Engineer: The target is SecB, a preprotein translocase subunit from Bacteroidota, possibly just one domain of it: MSSKKEENIEFQLINIEILESEIKAPTEPLINNIVFSFDIALEQRFNVEQELIFVICDITVFPQANPEQKLGKYRSNCIFKVNNLNKYITDNKKVNLSDNFIVTINSVALSTTRGLMFSLFKGTFLQRAILPLLDPSQYKKERNKQKPYML

The starting binder is a nanobody, numbered sequentially along its chain: QVQLVESGGGLVQAGGSLRLSCAASERTFIPYYMGWFRQAPGKEREFVAAINMLFLGTDYADSVKGRFTISRDNNKNTISLQMNSLKPEDTAVYYCAASNTPLDSSVPEYYKHWGQGTQVTVSS

Predicted starting complex, target first:
């Protein structure tokens, strides 16, 4: 096979749940040109019988200058239907999903969450707190630029 | 709270290999970065390698590039560090760490979860 085709995994985003959303009053006054920072973590869960993958995004928003001052929290669940999921997650718990597929569903989940957070924060003091681009190009800009990406 | 547990340290001759592993206590936990730092006696903690747990990109300190390989096991939230062509200057305590901050993966202050460390000793 001269070019092993990327796994042709048939999937769809079938549902989105908001698990938690919170805006907290600042404990100290915010400055006019505040820079917001984010903590980002995911949870991934599978239901092979129902052919579902759950990608839960767990986001915390705080001032860059004061990481202890939590200003917002957002927890979303993106639910993907993945046809024939049992082909990729076997009884012995092996996960044979390609790196490209994993990056794709994580990217969809984070982009979806960015839009959800924008909607929640509009009209609040967090309205300019936009979840940044989180792909390899954004990561590369934060490095010393001496190392190639490995995707 | 998430706990990180390292394993695989030990004594090895120069030119040899070791494989370190780090497991997170919560199987479903996926931080933004996981990585390895090391500290030799009397020196500051030094970045070794990191992997983006969401997008799978890797980063290495110049001193280990080409010799060390960080990887993630897709079956569980475990990272490994394959250390080849070991040198006496690689002798240190190696720490696994996790960060939720999408900033510079080489900055130890951004890592909020740390393992207890595992000793790697490379003899001449």
């Amino acid at each position: 096979m001269s070019s092993k085709k990327e796994e042709n995994i048939e999937f769809q985003l079938i549902n989105i749940e908001i698990l938690e959303s919170e805006i907290k009053a600042p404990t100290e006054p915010l400055i006019n040109n505040i820079v917001f920072s984010f903590d980002i973590a995911l949870e991934q869960r599978f239901n092979v019988e129902q052919e579902l993958i759950f990608v839960i995004c767990d986001i915390t928003v705080f001032p860059q200058a004061n990481p202890e001052q939590k200003l917002g929290k957002y927890r979303s669940n993106c639910i993907f239907k993945v046809n024939n999921l049992n082909k990729y997650i076997t009884d012995n718990k092996k996960v044979n999903l390609s790196d490209n597929f994993i990056v794709t569903i994580n990217s969809v989940a984070l982009s979806t969450t960015r839009g959800l957070m924008f909607s929640l924060f509009k009209g609040t003091f967090l309205q300019r707190a936009i979840l940044p681009l989180l792909d390899p190009s954004q990561y590369k800009k934060e490095r010393n630029k001496q190392k190639p990406y490995m995707l | 709270q998430v706990q990180l547990v390292e394993s695989g340290g030990g004594l090895v001759q120069a030119g040899g290999s070791l494989r370190l592993s780090c497991a997170a206590s919560e199987r479903t936990f996926i931080p933004y970065y996981m990585g390895w730092f090391r500290q030799a006696p009397g020196k500051e903690r030094e970045f070794v390698a990191a992997i983006n747990m969401l997008f799978l990109g890797t980063d290495y300190a110049d001193s280990v590039k080409g010799r060390f390989t960080i990887s993630r096991d897709n079956n569980k939230n475990t990272i490994s560090l394959q250390m080849n062509s070991l040198k006496p200057e690689d002798t240190a305590v190696y720490y696994c760490a996790a960060s939720n901050t999408p900033l510079d993966s080489s900055v130890p202050e951004y890592y909020k979860h740390w393992g207890q460390g595992t000793q790697v000793t490379v003899s001449s």

Where is the site?

Analyst: It spans a target strand from Phe38 to Arg45, a helical face from Asp99 to Leu110, and nearby residues including Val95 and Leu134. All structures and outcomes here are computed, with each effect inferred by comparing predicted interfaces rather than measured.

Engineer: Is the binder improved by p.Phe55Leu in CDR2?

Analyst: It appears not; predicted binding worsens sharply. Phe55 rests against the target's Val103, Ser107, Leu110 and Leu134, while the mutant has no reliable pose. Leucine is hydrophobic too, but may be too small for this patch.

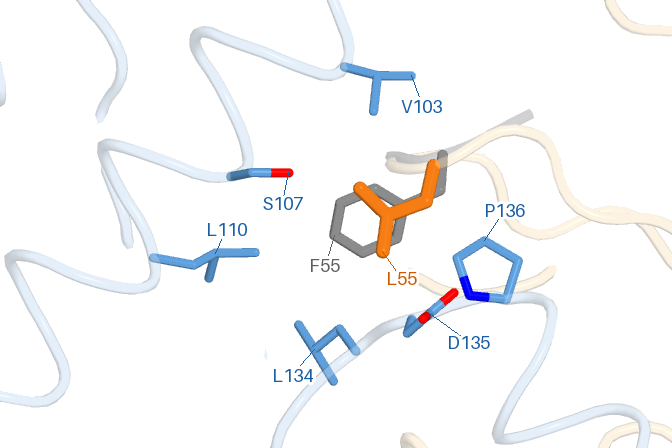
The p.Phe55Leu mutation near target Val103, Ser107, Leu110 and Leu134, with the old side chain gray, the new one orange and target residues blue. These views use one predicted model apiece and draw its polar contacts as dashes; the text counts only contacts that most of the models share.

Engineer: Judge p.Leu103Ile in CDR3: does binding drop?

Analyst: No, it is predicted to hold about steady. Neither similar side chain keeps a consistent hold on the target. The binder's Leu54 picks up target Leu110 without evident benefit, so the baseline, our best design so far, is unchanged.

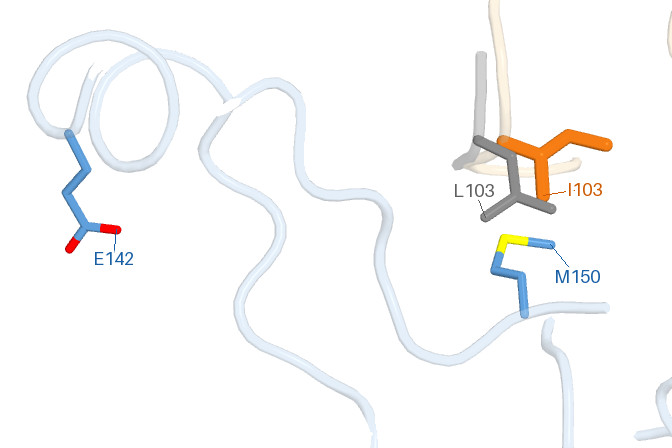
The p.Leu103Ile mutation with target Glu142 and Met150.

Engineer: Is p.Leu54Arg in CDR2 likely to hurt the interaction?

Analyst: Yes, the prediction is far worse. Leu54 lies against target Leu42, and its backbone hydrogen-bonds to target Asn106. The mutant cannot be placed with confidence, plausibly because a long, charged side chain suits that greasy spot poorly.

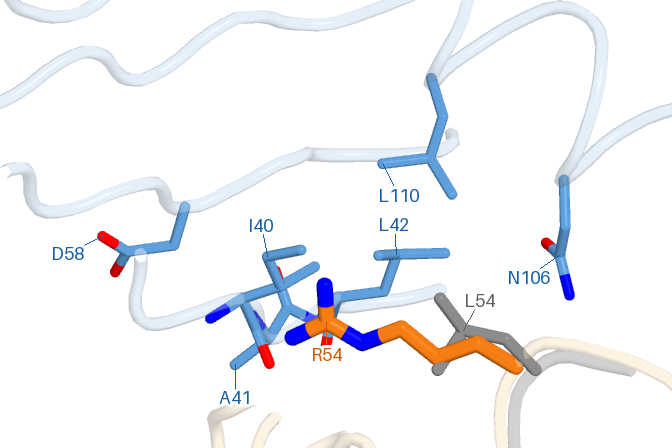
The p.Leu54Arg mutant laid onto the baseline pose, near target Ile40, Leu42, Asn106 and Leu110.

Engineer: Assume p.Phe55His is introduced. Is binding predicted to drop?

Analyst: Yes, steeply, and no dependable pose emerges. Histidine keeps a ring, but a smaller, more polar one. Together with the leucine result, this suggests that the patch around target Leu110 and Leu134 needs both bulk and hydrophobicity.

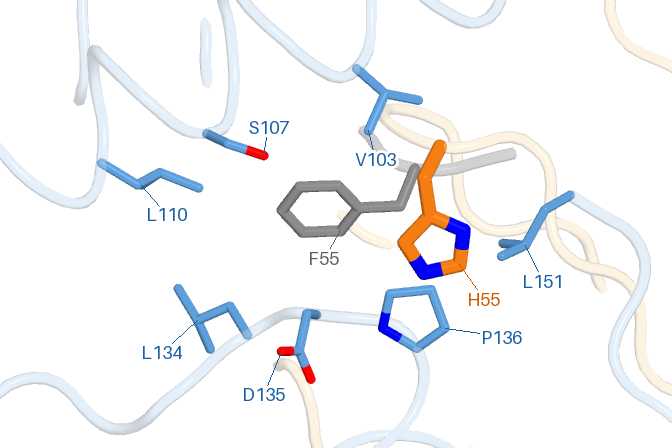
The p.Phe55His mutant laid onto the baseline pose, near target Val103, Ser107, Leu110 and Leu134.

Engineer: Does p.Tyr33Ile in CDR1 improve the binder?

Analyst: It appears not; modelled binding is far worse. Tyr33 has no persistent target contact, so contacts don't explain why the pose becomes uncertain. Its ring may support the binder's own loops.

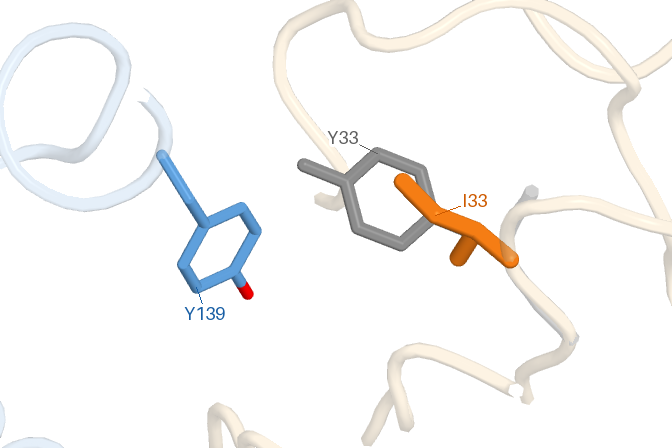
The p.Tyr33Ile mutant laid onto the baseline pose, with target Tyr139.

Engineer: Take p.Ile30Pro, also in CDR1: does binding drop?

Analyst: Yes, the predicted drop is large. Ile30 touches target Leu42 and Gln44 and forms a backbone-to-backbone hydrogen bond with Leu42. The mutant finds no convincing pose. Proline lacks an amide hydrogen and constrains the chain, which probably disrupts this pairing with the strand.

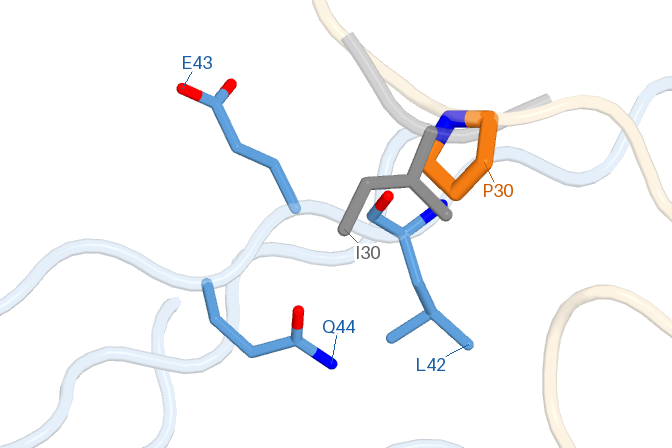
The p.Ile30Pro mutation beside target Leu42, Glu43 and Gln44.

Engineer: Would p.Thr28Tyr in CDR1 hurt the interaction?

Analyst: No, it is expected to help. Thr28 only grazes the target from Leu42 to Arg45, whereas tyrosine settles against Arg45. Aromatic rings sit well on arginine, which may outweigh the hydrogen bond lost between the binder's Tyr32 and the backbone of target Leu134. This mutant becomes the baseline.

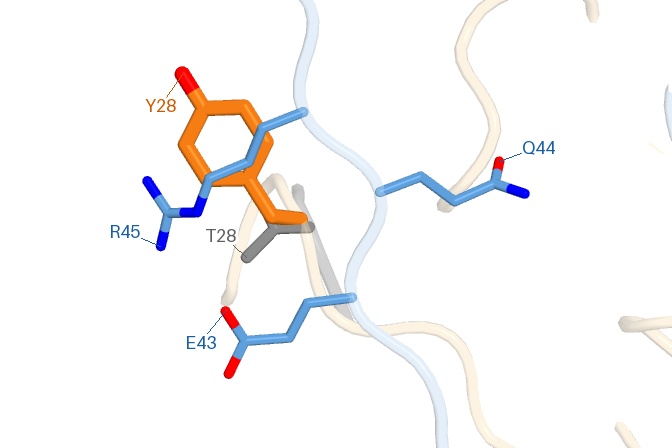
The p.Thr28Tyr mutation beside target Glu43, Gln44 and Arg45.

Engineer: Suppose p.Leu103Pro is added. Is binding predicted to drop?

Analyst: Yes, heavily. Leu103 has no regular target contact to lose, yet the mutant lacks a trustworthy pose. Since isoleucine is tolerated, proline's backbone constraint may be distorting CDR3.

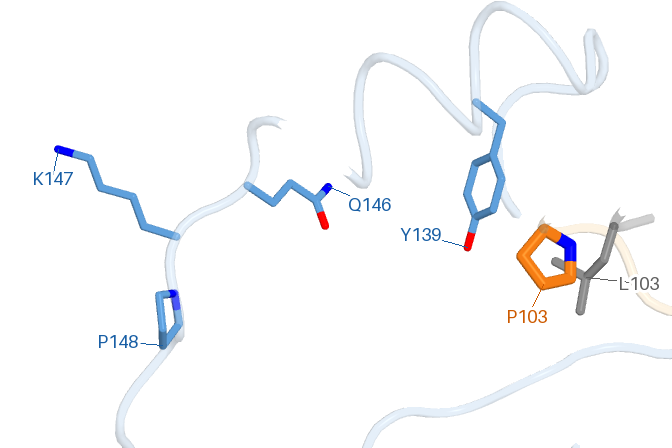
The p.Leu103Pro mutation with target Tyr139, Gln146, Lys147 and Pro148.

Engineer: Is the baseline improved by p.Tyr28Glu?

Analyst: It appears not; computed binding falls a long way. The ring's contact with target Arg45 gives way to a faint brush along the strand. Glutamate could in principle pair with arginine, but no salt bridge appears, and the target's nearby Glu43 may repel it. Tyr28 stays.

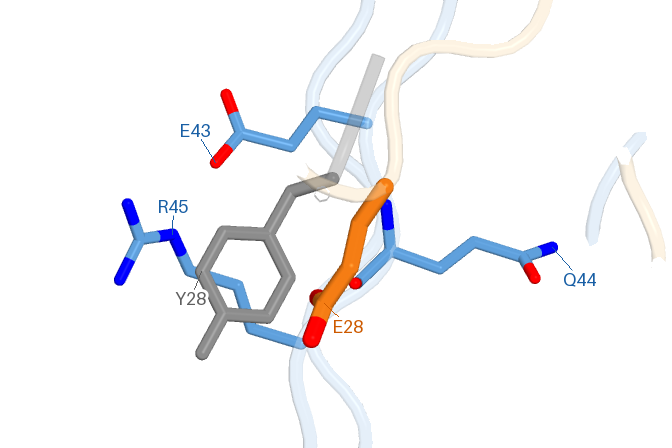
The p.Tyr28Glu mutation beside target Glu43, Gln44 and Arg45.

Engineer: Judge p.Thr101Ser in CDR3: does binding drop?

Analyst: No, it climbs in the prediction. Thr101 hydrogen-bonds to target Asp39, while serine only skims Phe38 and Asp39. Elsewhere, the binder's framework Asn75 gains contact with target Lys94. Losing a methyl group may let the binder settle differently, though the local contacts don't explain the gain. Ser101 joins Tyr28 in the baseline.

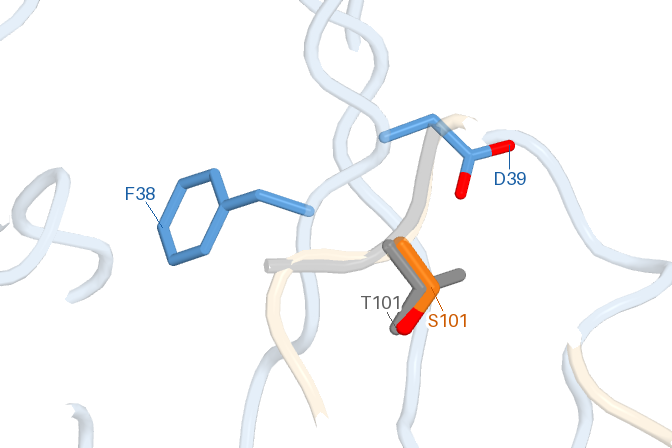
The p.Thr101Ser mutation beside target Phe38 and Asp39.

Engineer: Is p.Thr58Ser in CDR2 likely to hurt?

Analyst: No, the predicted interaction stays about the same. Neither residue durably engages the target. The pose moves and the binder's Asn75 loses its hydrogen bond to the backbone of target Val95, apparently at little net cost. The baseline keeps Thr58.

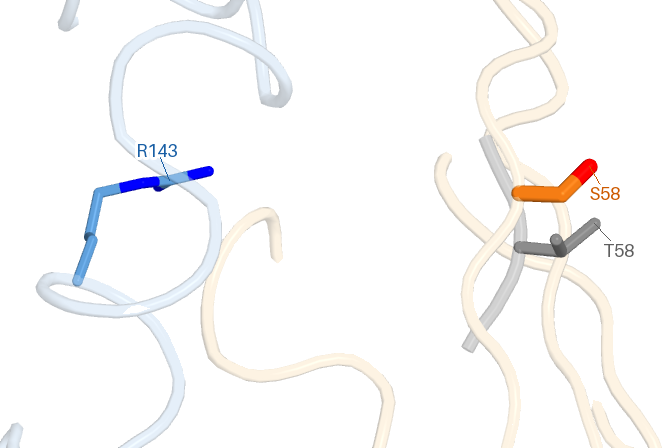
The p.Thr58Ser mutation with target Arg143.

Engineer: Assume p.Asn52Thr is made in CDR2. Is binding predicted to drop?

Analyst: Yes, by a wide margin. Neither side chain holds the target, but the binder repositions and its Leu56 loses contact with target Val103. Asn52 may shape the loop that presents residues 54 to 56 in a way that branched threonine cannot.

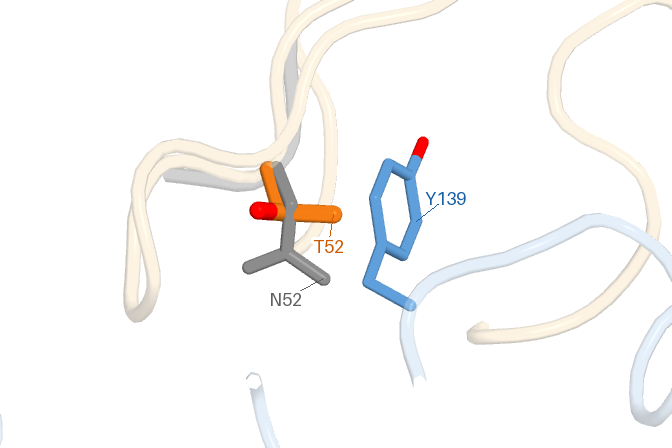
The p.Asn52Thr mutation with target Tyr139.

Engineer: Is the binder improved by p.Asp104Trp in CDR3?

Analyst: It appears not; predicted binding worsens. Asp104 has no lasting target contact, while tryptophan reaches the target's Asn144, Lys145, Lys147 and Pro148. However, the pose changes and the binder's Asn75 leaves target Lys94. The bulky ring may gain this mostly polar tail at the expense of the overall fit.

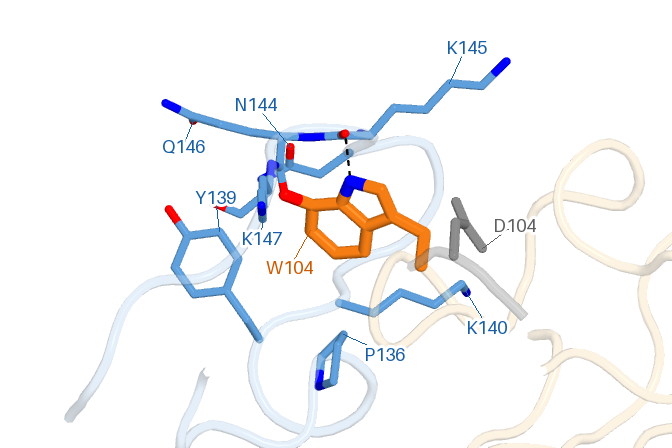
The p.Asp104Trp mutation near target Asn144, Lys145, Gln146 and Lys147.

Engineer: Consider p.Leu54Ala: does binding drop?

Analyst: Yes, it drops severely in the prediction. Alanine keeps the backbone hydrogen bond to target Asn106 but loses leucine's contacts with Leu42 and Leu110. As the pose shifts, the binder's Leu56 leaves target Val103, and Asn75 loses its bond to target Val95. Taken with arginine, this suggests position 54 needs a hydrophobic side chain that fills the space.

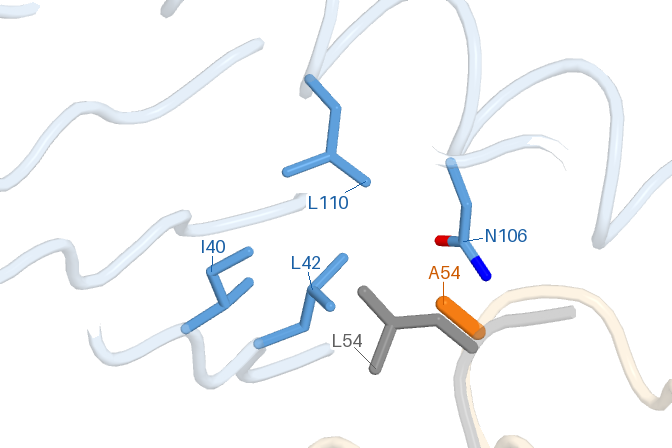
The p.Leu54Ala mutation near target Ile40, Leu42, Asn106 and Leu110.

Engineer: Would p.Leu56Phe in CDR2 hurt the interaction?

Analyst: No, it is predicted to help. Leu56 touches target Asp99 and Val103, and phenylalanine keeps both while adding Ile102. The pose adjusts, and the binder's Phe55 regains contact with target Val103. The broader ring probably covers the helix more fully, and this mutation is kept.

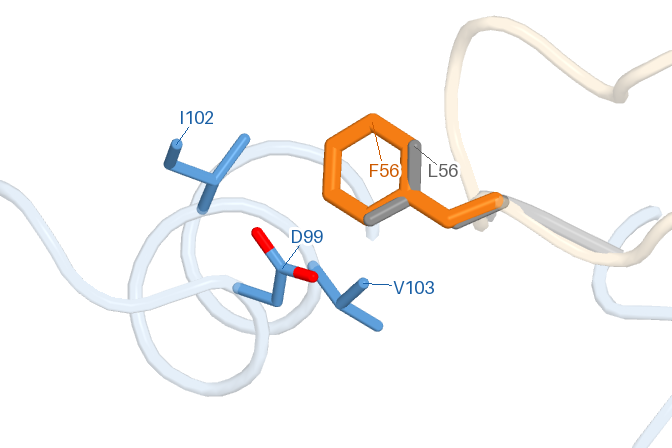
The p.Leu56Phe mutation beside target Asp99, Ile102 and Val103.

Engineer: Which design is best overall?

Analyst: The one combining p.Thr28Tyr, p.Thr101Ser and p.Leu56Phe, with a confidently modelled interface and far better predicted binding than the start: QVQLVESGGGLVQAGGSLRLSCAASERYFIPYYMGWFRQAPGKEREFVAAINMLFFGTDYADSVKGRFTISRDNNKNTISLQMNSLKPEDTAVYYCAASNSPLDSSVPEYYKHWGQGTQVTVSS

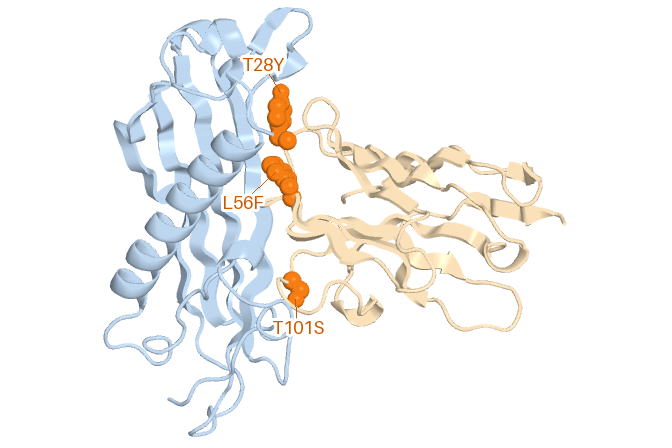
The whole final complex, with the target pale blue, the binder pale orange and side chains that differ from the start as orange spheres.

Engineer: What does this target want from a binder?

Analyst: The predictions favor a hydrophobic CDR2, with Leu54 against target Leu42 and with Phe55 and Phe56 covering the helix. Along the target strand, they favor an aromatic residue at binder position 28 against Arg45, backbone pairing of Ile30 with Leu42 and of Asn100 with Ile40, and serine over threonine at 101.

The binder's Tyr32 and Pro102 also cover target Ile40 and Leu134. In its framework, Arg72 forms a salt bridge with target Asp99, and Asn75 bonds to the Val95 backbone, though no mutant tests these four positions.

The predictions disfavor shrinking or charging position 54, smaller or more polar residues at 55, glutamate at 28, proline at 30 or 103, and tryptophan at 104. They also favor keeping Tyr33 and Asn52, which seem to matter without gripping the target themselves.